Q: The target is GDP-mannose pyrophosphatase from Pseudomonadota: MRNPEDDHLYEATLSSETVFDGVVIKLFRDRIRLPDGSEGIREYIRHPGAVLIVAQLPDTRLLFVRQFRYALGRSVLELPAGRIDPGEAPGDCARRELLEETGYEARDWRPLGSIHTCVGYSDERIDVYLARELTEVGAEPDDGEFLEILSLTPDAAEQAARDGRVTDAKTLSALFLALPHLRG

The starting binder is this nanobody: QVQLVETGGGLVQAGGSLRLSCAASGNTSRIAQMGWYRQAPGKQRELVAAISSSGRTNYADSVQGRFTISRDNAKNAVYLQMNSLTPEDTAVYFCNAVRLGRHSWYGAKTYWGQGTQVTVSS

Structure prediction before any mutation:
């Protein structure tokens, strides 16, 4: 559905082509009409959506994961996150991902909103949740996925963000959304 | 874990046909691609054909027009119809599956079957 506020900014699709159909990434190239009537090109990636969980232990620490990010060639400190399966509601996905990655269940869930991680060339949307009243029940990581579980106090997490030990945009954004709830 | 089981290999005369089948079992959610590779003695394993979950196919030049790959998503099975076989098609044929990670959308893990021998005699 087209937002009327956007009429003067709208870019109409003239044609669409899949230019790379990879195992993981599907890349599209569209011809578009700009608001001044001229033509442009837009290259982009469609994403099925994901969730991210700010999971707070009873002692106030937040659960983090560390995993190797091949594109960066190093490990990255992140909040637990994962992609939504076809037909899965985001809230159900959040519960599943928390359990799979960290081995915890939570009895208290609060949606914190959504973020878009790279609007320039992807529609990737991440639904962010705050999870509290955690109980450890045992991790069941997915085959082929390896990660380290860590925990940080909210103050340590904020410091890690400010001193560059956390560089992952979705994690930084989620921490920003969660902080008013963590300090209250 | 994904387990792949190939069937349909065997001995066939040049000009003949064979149909390979491969079924995936175990944790088969998010299999984005299935396909066939082959390895002849003394050669590197090479792609023969691949098919995505949406049905988009890719073939090696050497088999284009002679081989047809198809996929049954409900059964997590892939099939390779091989027509007009020549002795150069003699190889062990391996089923392959590529499964996307849930934690990250950036990567995938590759699984291999044990292979089935195809021998084409003149």

Where does it sit?

A: Its CDR3 loop lies between a hydrophobic target patch at Val23 and Val24 and an acidic target loop, Asp142 to Glu145. CDR1 also reaches that loop, while CDR2 meets target Asp21. Numbering is sequential along each chain. All structures and outcomes here come from computation, with nothing measured in an assay.

Q: In CDR3, Trp105 packs against target His47, Ala50, Arg83 and Glu124, while Gly101 and Tyr106 make little contact. What about Gly101 to Leu, Trp105 to Arg and Tyr106 to Leu?

A: Predicted binding is about the same, so the start remains the parent sequence. Leu101 rests on target Gly144 and Glu145, Leu106 on Val24, and Arg105 shifts to target Gln67 and the Phe68 backbone. These contacts may offset the lost tryptophan packing.

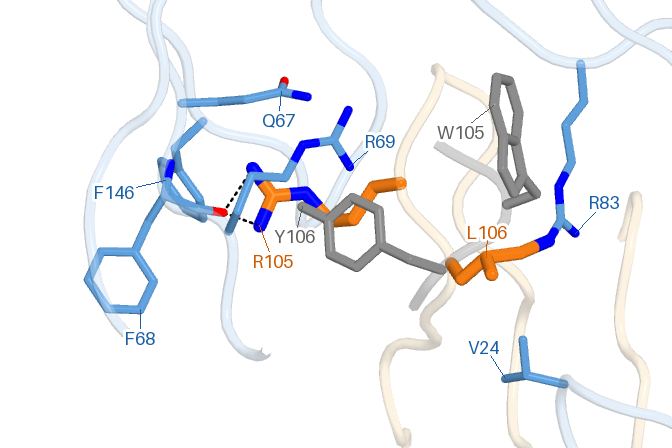
Trp105 to Arg and Tyr106 to Leu near target Val24 and Gln67, with the old binder overlaid on the new pose (old side chains gray, new orange, target blue). These views use one predicted model apiece and draw its polar contacts as dashes; the discussion ignores those that don't recur across predictions.

Q: Tyr106 and Ala108 graze target Val24, and Gly101 grazes Arg83 and Glu145. What do Gly101 to Tyr, Tyr106 to Asn and Ala108 to Gly do?

A: They leave predicted binding essentially unchanged and are not kept. Tyr101 covers target Gly144 and Glu145, but binder Tyr111 stops packing against target Asp143, perhaps an even trade.

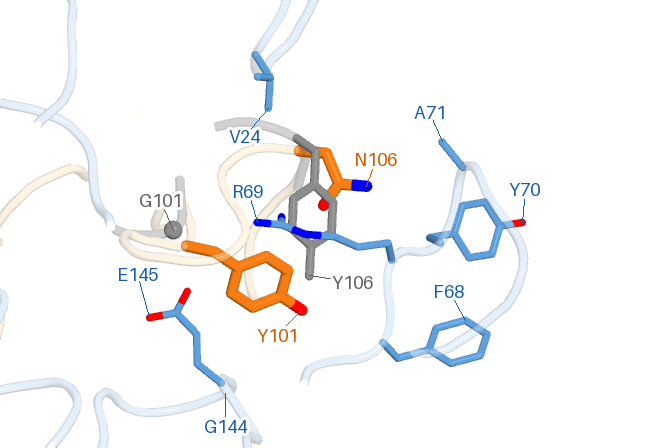
Tyr106 to Asn and Gly101 to Tyr near target Val24, Gly144 and Glu145.

Q: Arg99 forms a salt bridge with target Asp142, and His103 hydrogen-bonds to target Glu101. How about Arg99 to Ala and His103 to Phe, plus Tyr106 to Phe?

A: This variant is predicted to bind more weakly and is dropped. Its placement is too uncertain to read contacts from, though phenylalanine cannot supply histidine's side-chain hydrogen bond.

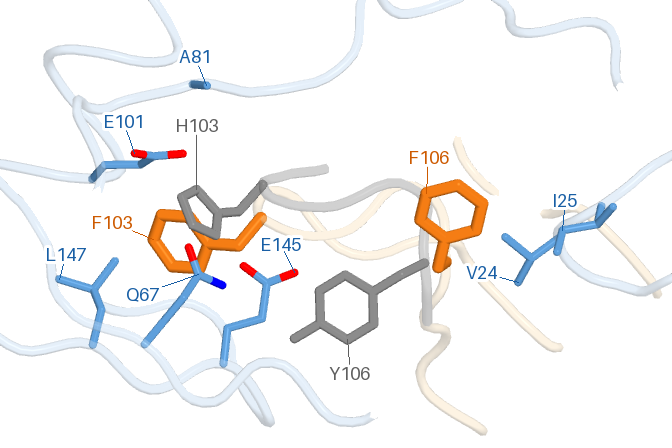
His103 to Phe and Tyr106 to Phe near target Val24, Glu101 and Glu145.

Q: Val98 leans on target Val23, Trp105 lies against His47, and Tyr106 skims Val24. What follows from Val98 to Ala, Trp105 to Glu and Tyr106 to Trp?

A: The result is predicted to bind more tightly and becomes the parent sequence. Trp106 packs against target Ile25, Ile45 and His47. Glu105 forms a salt bridge with target Arg69, despite the like charge of nearby Glu124, and Ala98 hardly reaches Val23. A larger ring on hydrophobic surface and a new charge pair plausibly help, but their contributions cannot be separated.

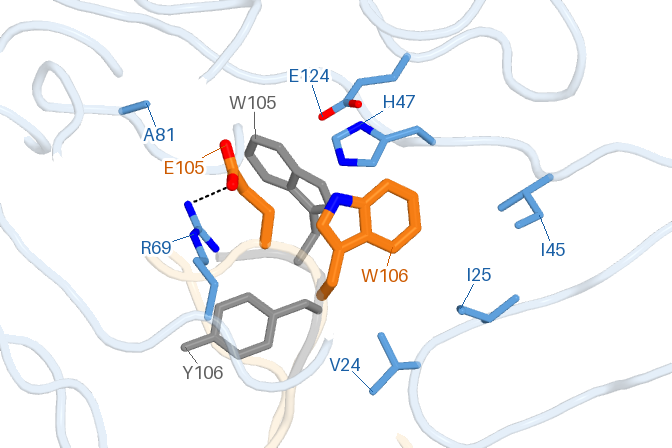
Trp105 to Glu and Tyr106 to Trp near target Ile25, Ile45, His47 and Arg69.

Q: Leu100 sits on target Val24, Ala108 brushes it, and Tyr111 packs against and hydrogen-bonds to target Asp143. What of Leu100 to Arg, Ala108 to Leu and Tyr111 to Phe?

A: Predicted binding is far weaker, so the parent sequence stays. No reliable pose emerges. Placing charge beside a valine and removing the tyrosine hydroxyl are both possible costs.

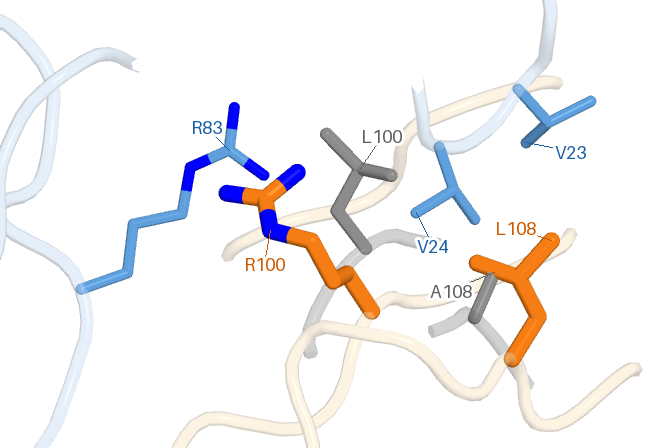
Leu100 to Arg and Ala108 to Leu near target Val23, Val24 and Arg83.

Q: Ser52 in CDR2 just reaches target Asp21, and the Ser104 backbone bonds to target Arg69 and Glu145. How do Ser52 to Asn, Leu100 to Met and Ser104 to Gly fare?

A: With these, the nanobody is predicted to bind more weakly, and they are discarded. The pose is uncertain, so contacts cannot explain the loss.

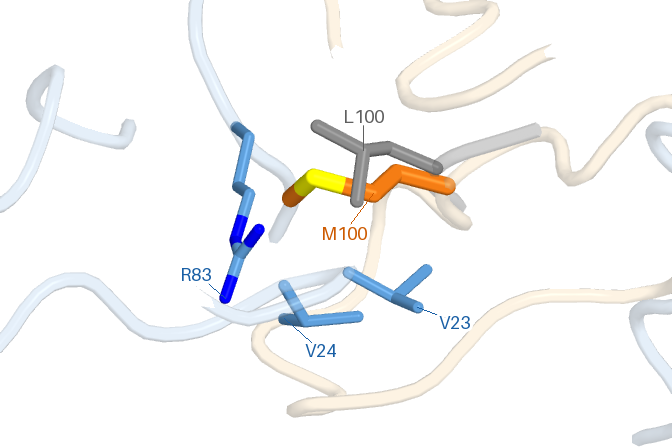
Leu100 to Met near target Val23, Val24 and Arg83.

Q: His103 bonds to target Glu101 and Glu145, Ser104 to Arg69 and Glu145, and Trp106 covers Ile25, Ile45 and His47. What about His103 to Lys, Ser104 to Gln and Trp106 to Met?

A: Weaker binding is predicted, and the parent sequence stands. Lys103 bonds to target Gln67 instead of Glu101, Gln104 bonds to target Glu124, and Met106 packs only against Val24 and Ile25. The new contacts apparently fail to replace those of the two rings.

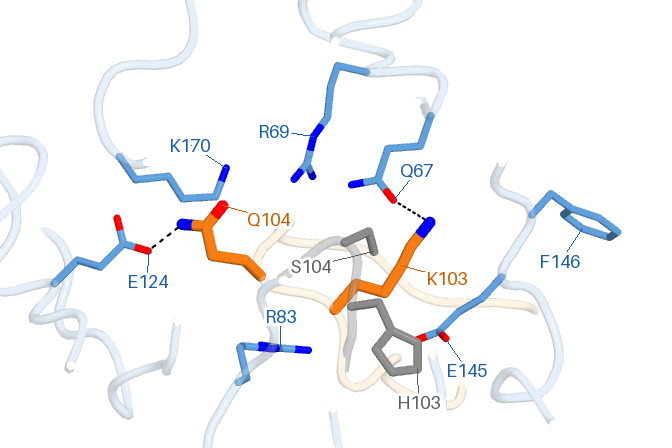
His103 to Lys and Ser104 to Gln near target Gln67, Glu124 and Glu145.

Q: Arg99, Leu100 and Tyr111 contact target Asp142, Val24 and Asp143, respectively. What happens with Arg99 to Asp, Leu100 to Gly and Tyr111 to Arg?

A: That variant is predicted to bind far more weakly and is set aside. It has no dependable pose, but an acid facing the acidic loop and the loss of two packing side chains could all contribute.

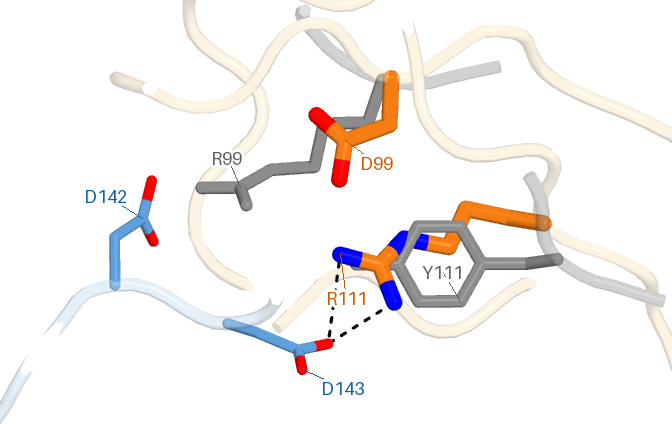
Tyr111 to Arg and Arg99 to Asp near target Asp142 and Asp143.

Q: Arg99 and Lys109 pair with target Asp142 and Asp143, while Gly107 grazes Val24. And Arg99 to Asn, Gly107 to Val and Lys109 to His?

A: Predicted binding holds about level, and the parent sequence is retained. Both salt bridges disappear, as does Tyr111's hydrogen bond, while His109 settles against target Gly144. Those polar links may be dispensable, or new packing may compensate.

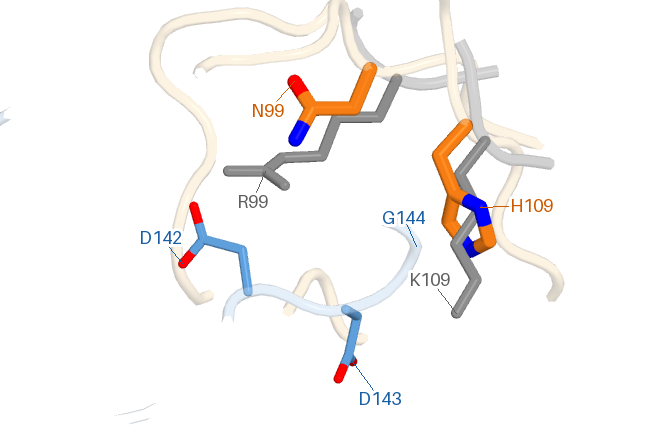
Lys109 to His and Arg99 to Asn near target Asp142, Asp143 and Gly144.

Q: Ala32 in CDR1 lightly touches target Val23, Gly101 skims Arg83 and Glu145, and Ser104 bonds through its backbone. What comes of Ala32 to Ser, Gly101 to Leu and Ser104 to Asn?

A: Together they give a new parent sequence, predicted to bind more tightly. Ser32 bonds to the target Val23 backbone, Leu101 packs against Gly144 and Glu145, and Asn104 bonds to Arg69. Binder Ser52 and Ser54 also gain hydrogen bonds to target Asp21. Leu101 made the same contacts earlier without a net gain, so the added hydrogen bonds may matter.

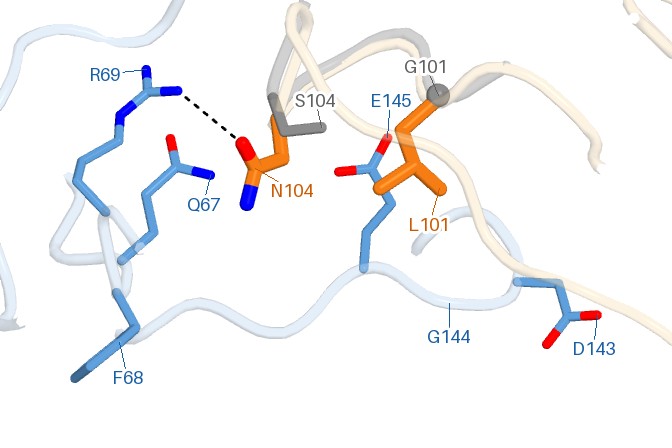
Ser104 to Asn and Gly101 to Leu near target Arg69, Gly144 and Glu145.

Q: With Leu100 on target Val24 and Asn104 bonded to Arg69 and Glu145, what do Leu100 to Tyr and Asn104 to Phe do?

A: They weaken predicted binding and are not carried forward. Tyr100 adds contacts with target Val23 and Arg83, but Phe104 makes only a backbone bond to Arg69, and binder Ser52 and Ser54 release target Asp21. The lost hydrogen bonds may outweigh the extra packing.

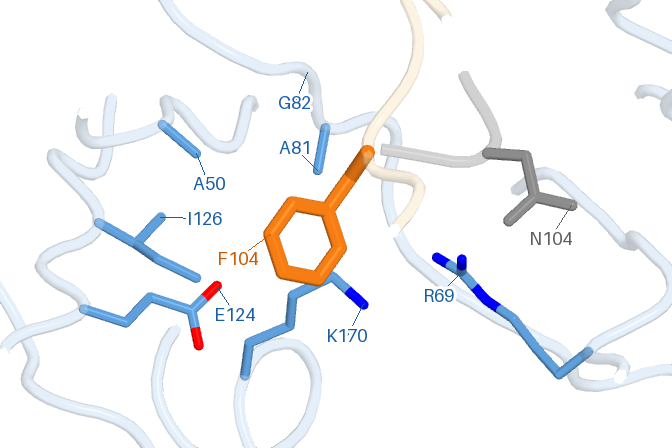
Asn104 to Phe near target Arg69, Ala81 and Glu124, with the old binder overlaid on the new pose.

Q: Arg30 in CDR1 pairs with target Asp142, while Leu101 and Tyr111 lie along the same loop. How about Arg30 to Lys, Leu101 to Val and Tyr111 to Asn?

A: This combination is predicted to bind far more weakly, leaving the parent sequence in place. Lys30 pairs with target Asp85 instead, Val101 scarcely reaches the loop, and Asn111 has no stable contact. Shorter side chains probably loosen the hold on this loop.

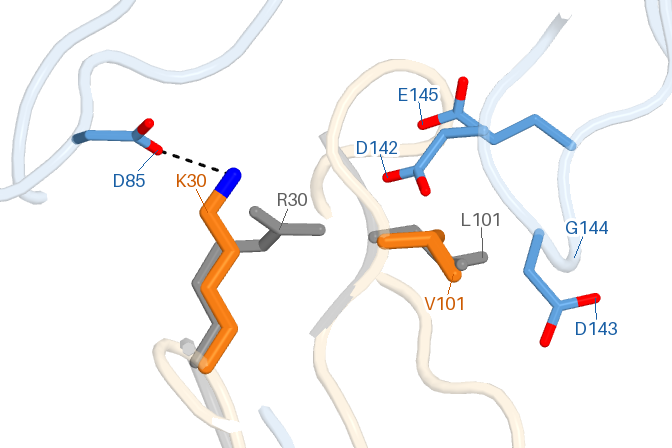
Leu101 to Val and Arg30 to Lys near target Asp85, Asp142 and Glu145.

Q: What about Arg99 to His and Leu100 to Glu, where the old residues meet target Asp142 and Val24?

A: The prediction is weaker binding, so neither is kept. His99 loses contact, and binder Glu100 trades Val24 for a salt bridge with target Arg83. Since losing Arg99 was tolerated once, the missing leucine packing is the likelier cause.

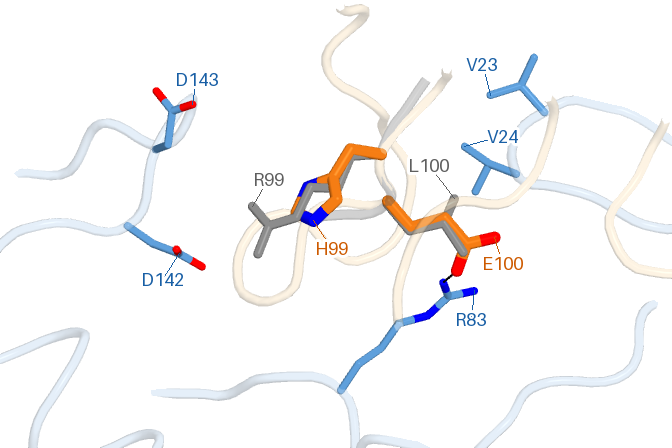
Leu100 to Glu and Arg99 to His near target Val24, Arg83 and Asp142.

Q: Ser52 hydrogen-bonds to target Asp21, and Tyr111 to Asp143. What follows from Ser52 to Val and Tyr111 to Pro?

A: Predicted binding falls sharply, and the variant is dropped. Val52 cannot make the serine's bond, and Pro111 loses touch with the target. Proline may also distort the base of CDR3.

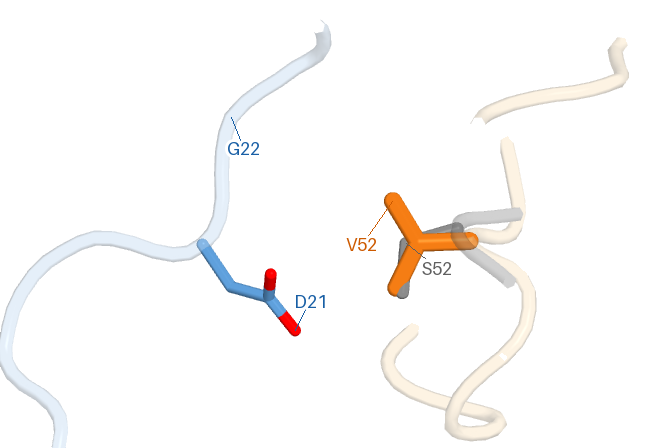
Ser52 to Val near target Asp21 and Gly22.

Q: Arg56 in CDR2 contacts target Thr18 and forms a salt bridge with Asp21, while Ala98 brushes Val23. How do Arg56 to Thr and Ala98 to Asp fare?

A: The variant is predicted to bind more tightly and becomes the parent sequence. Thr56 packs against and hydrogen-bonds to target Asp21, while binder Asp98 and Ser32 pack against Val23. A closer fit here may explain the gain, though neither mutation is tested alone.

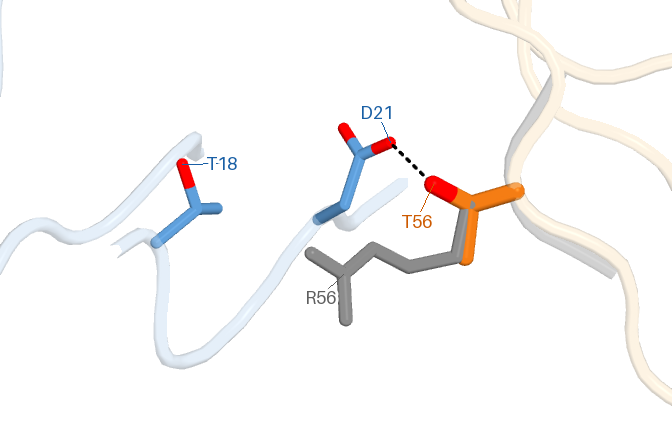
Arg56 to Thr near target Thr18 and Asp21.

Q: Which design is best overall?

A: That variant, which is predicted to bind far more tightly than the start, with moderate confidence in its interface: QVQLVETGGGLVQAGGSLRLSCAASGNTSRISQMGWYRQAPGKQRELVAAISSSGTTNYADSVQGRFTISRDNAKNAVYLQMNSLTPEDTAVYFCNADRLLRHNEWGAKTYWGQGTQVTVSS

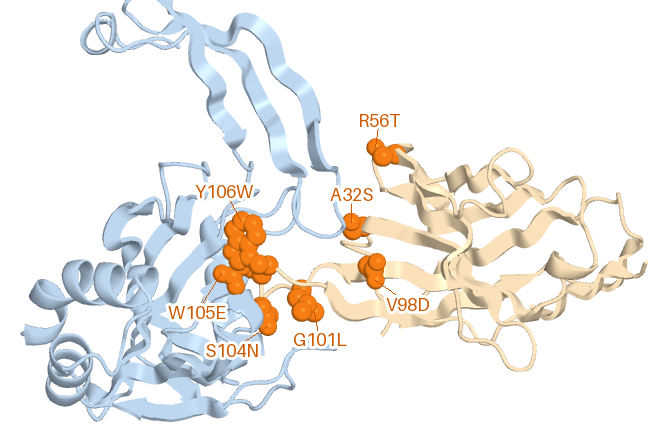
The whole complex, with target pale blue, binder pale orange and side chains that differ from the start as orange spheres.

Q: What does this target want from a binder?

A: The predictions favor small hydroxyl side chains at binder positions 52, 54 and 56 around target Asp21, with binder Ser32 and Asp98 against Val23. In CDR3, they favor Leu100 on target Val24, Leu101 on Gly144 and Glu145, Trp106 on Ile25, Ile45 and His47, and Tyr111 on Asp143. Polar partners complete the interface: binder Arg102, never varied, pairs with target Asp85 and Glu100, binder His103 bonds to target Glu101, and binder Asn104 and Glu105 engage target Arg69.

Because mutations come in groups, each residue's role is an inference. Still, the predictions argue against replacing binder Leu100, His103 or especially Tyr111, which is mutated in every variant with a large loss.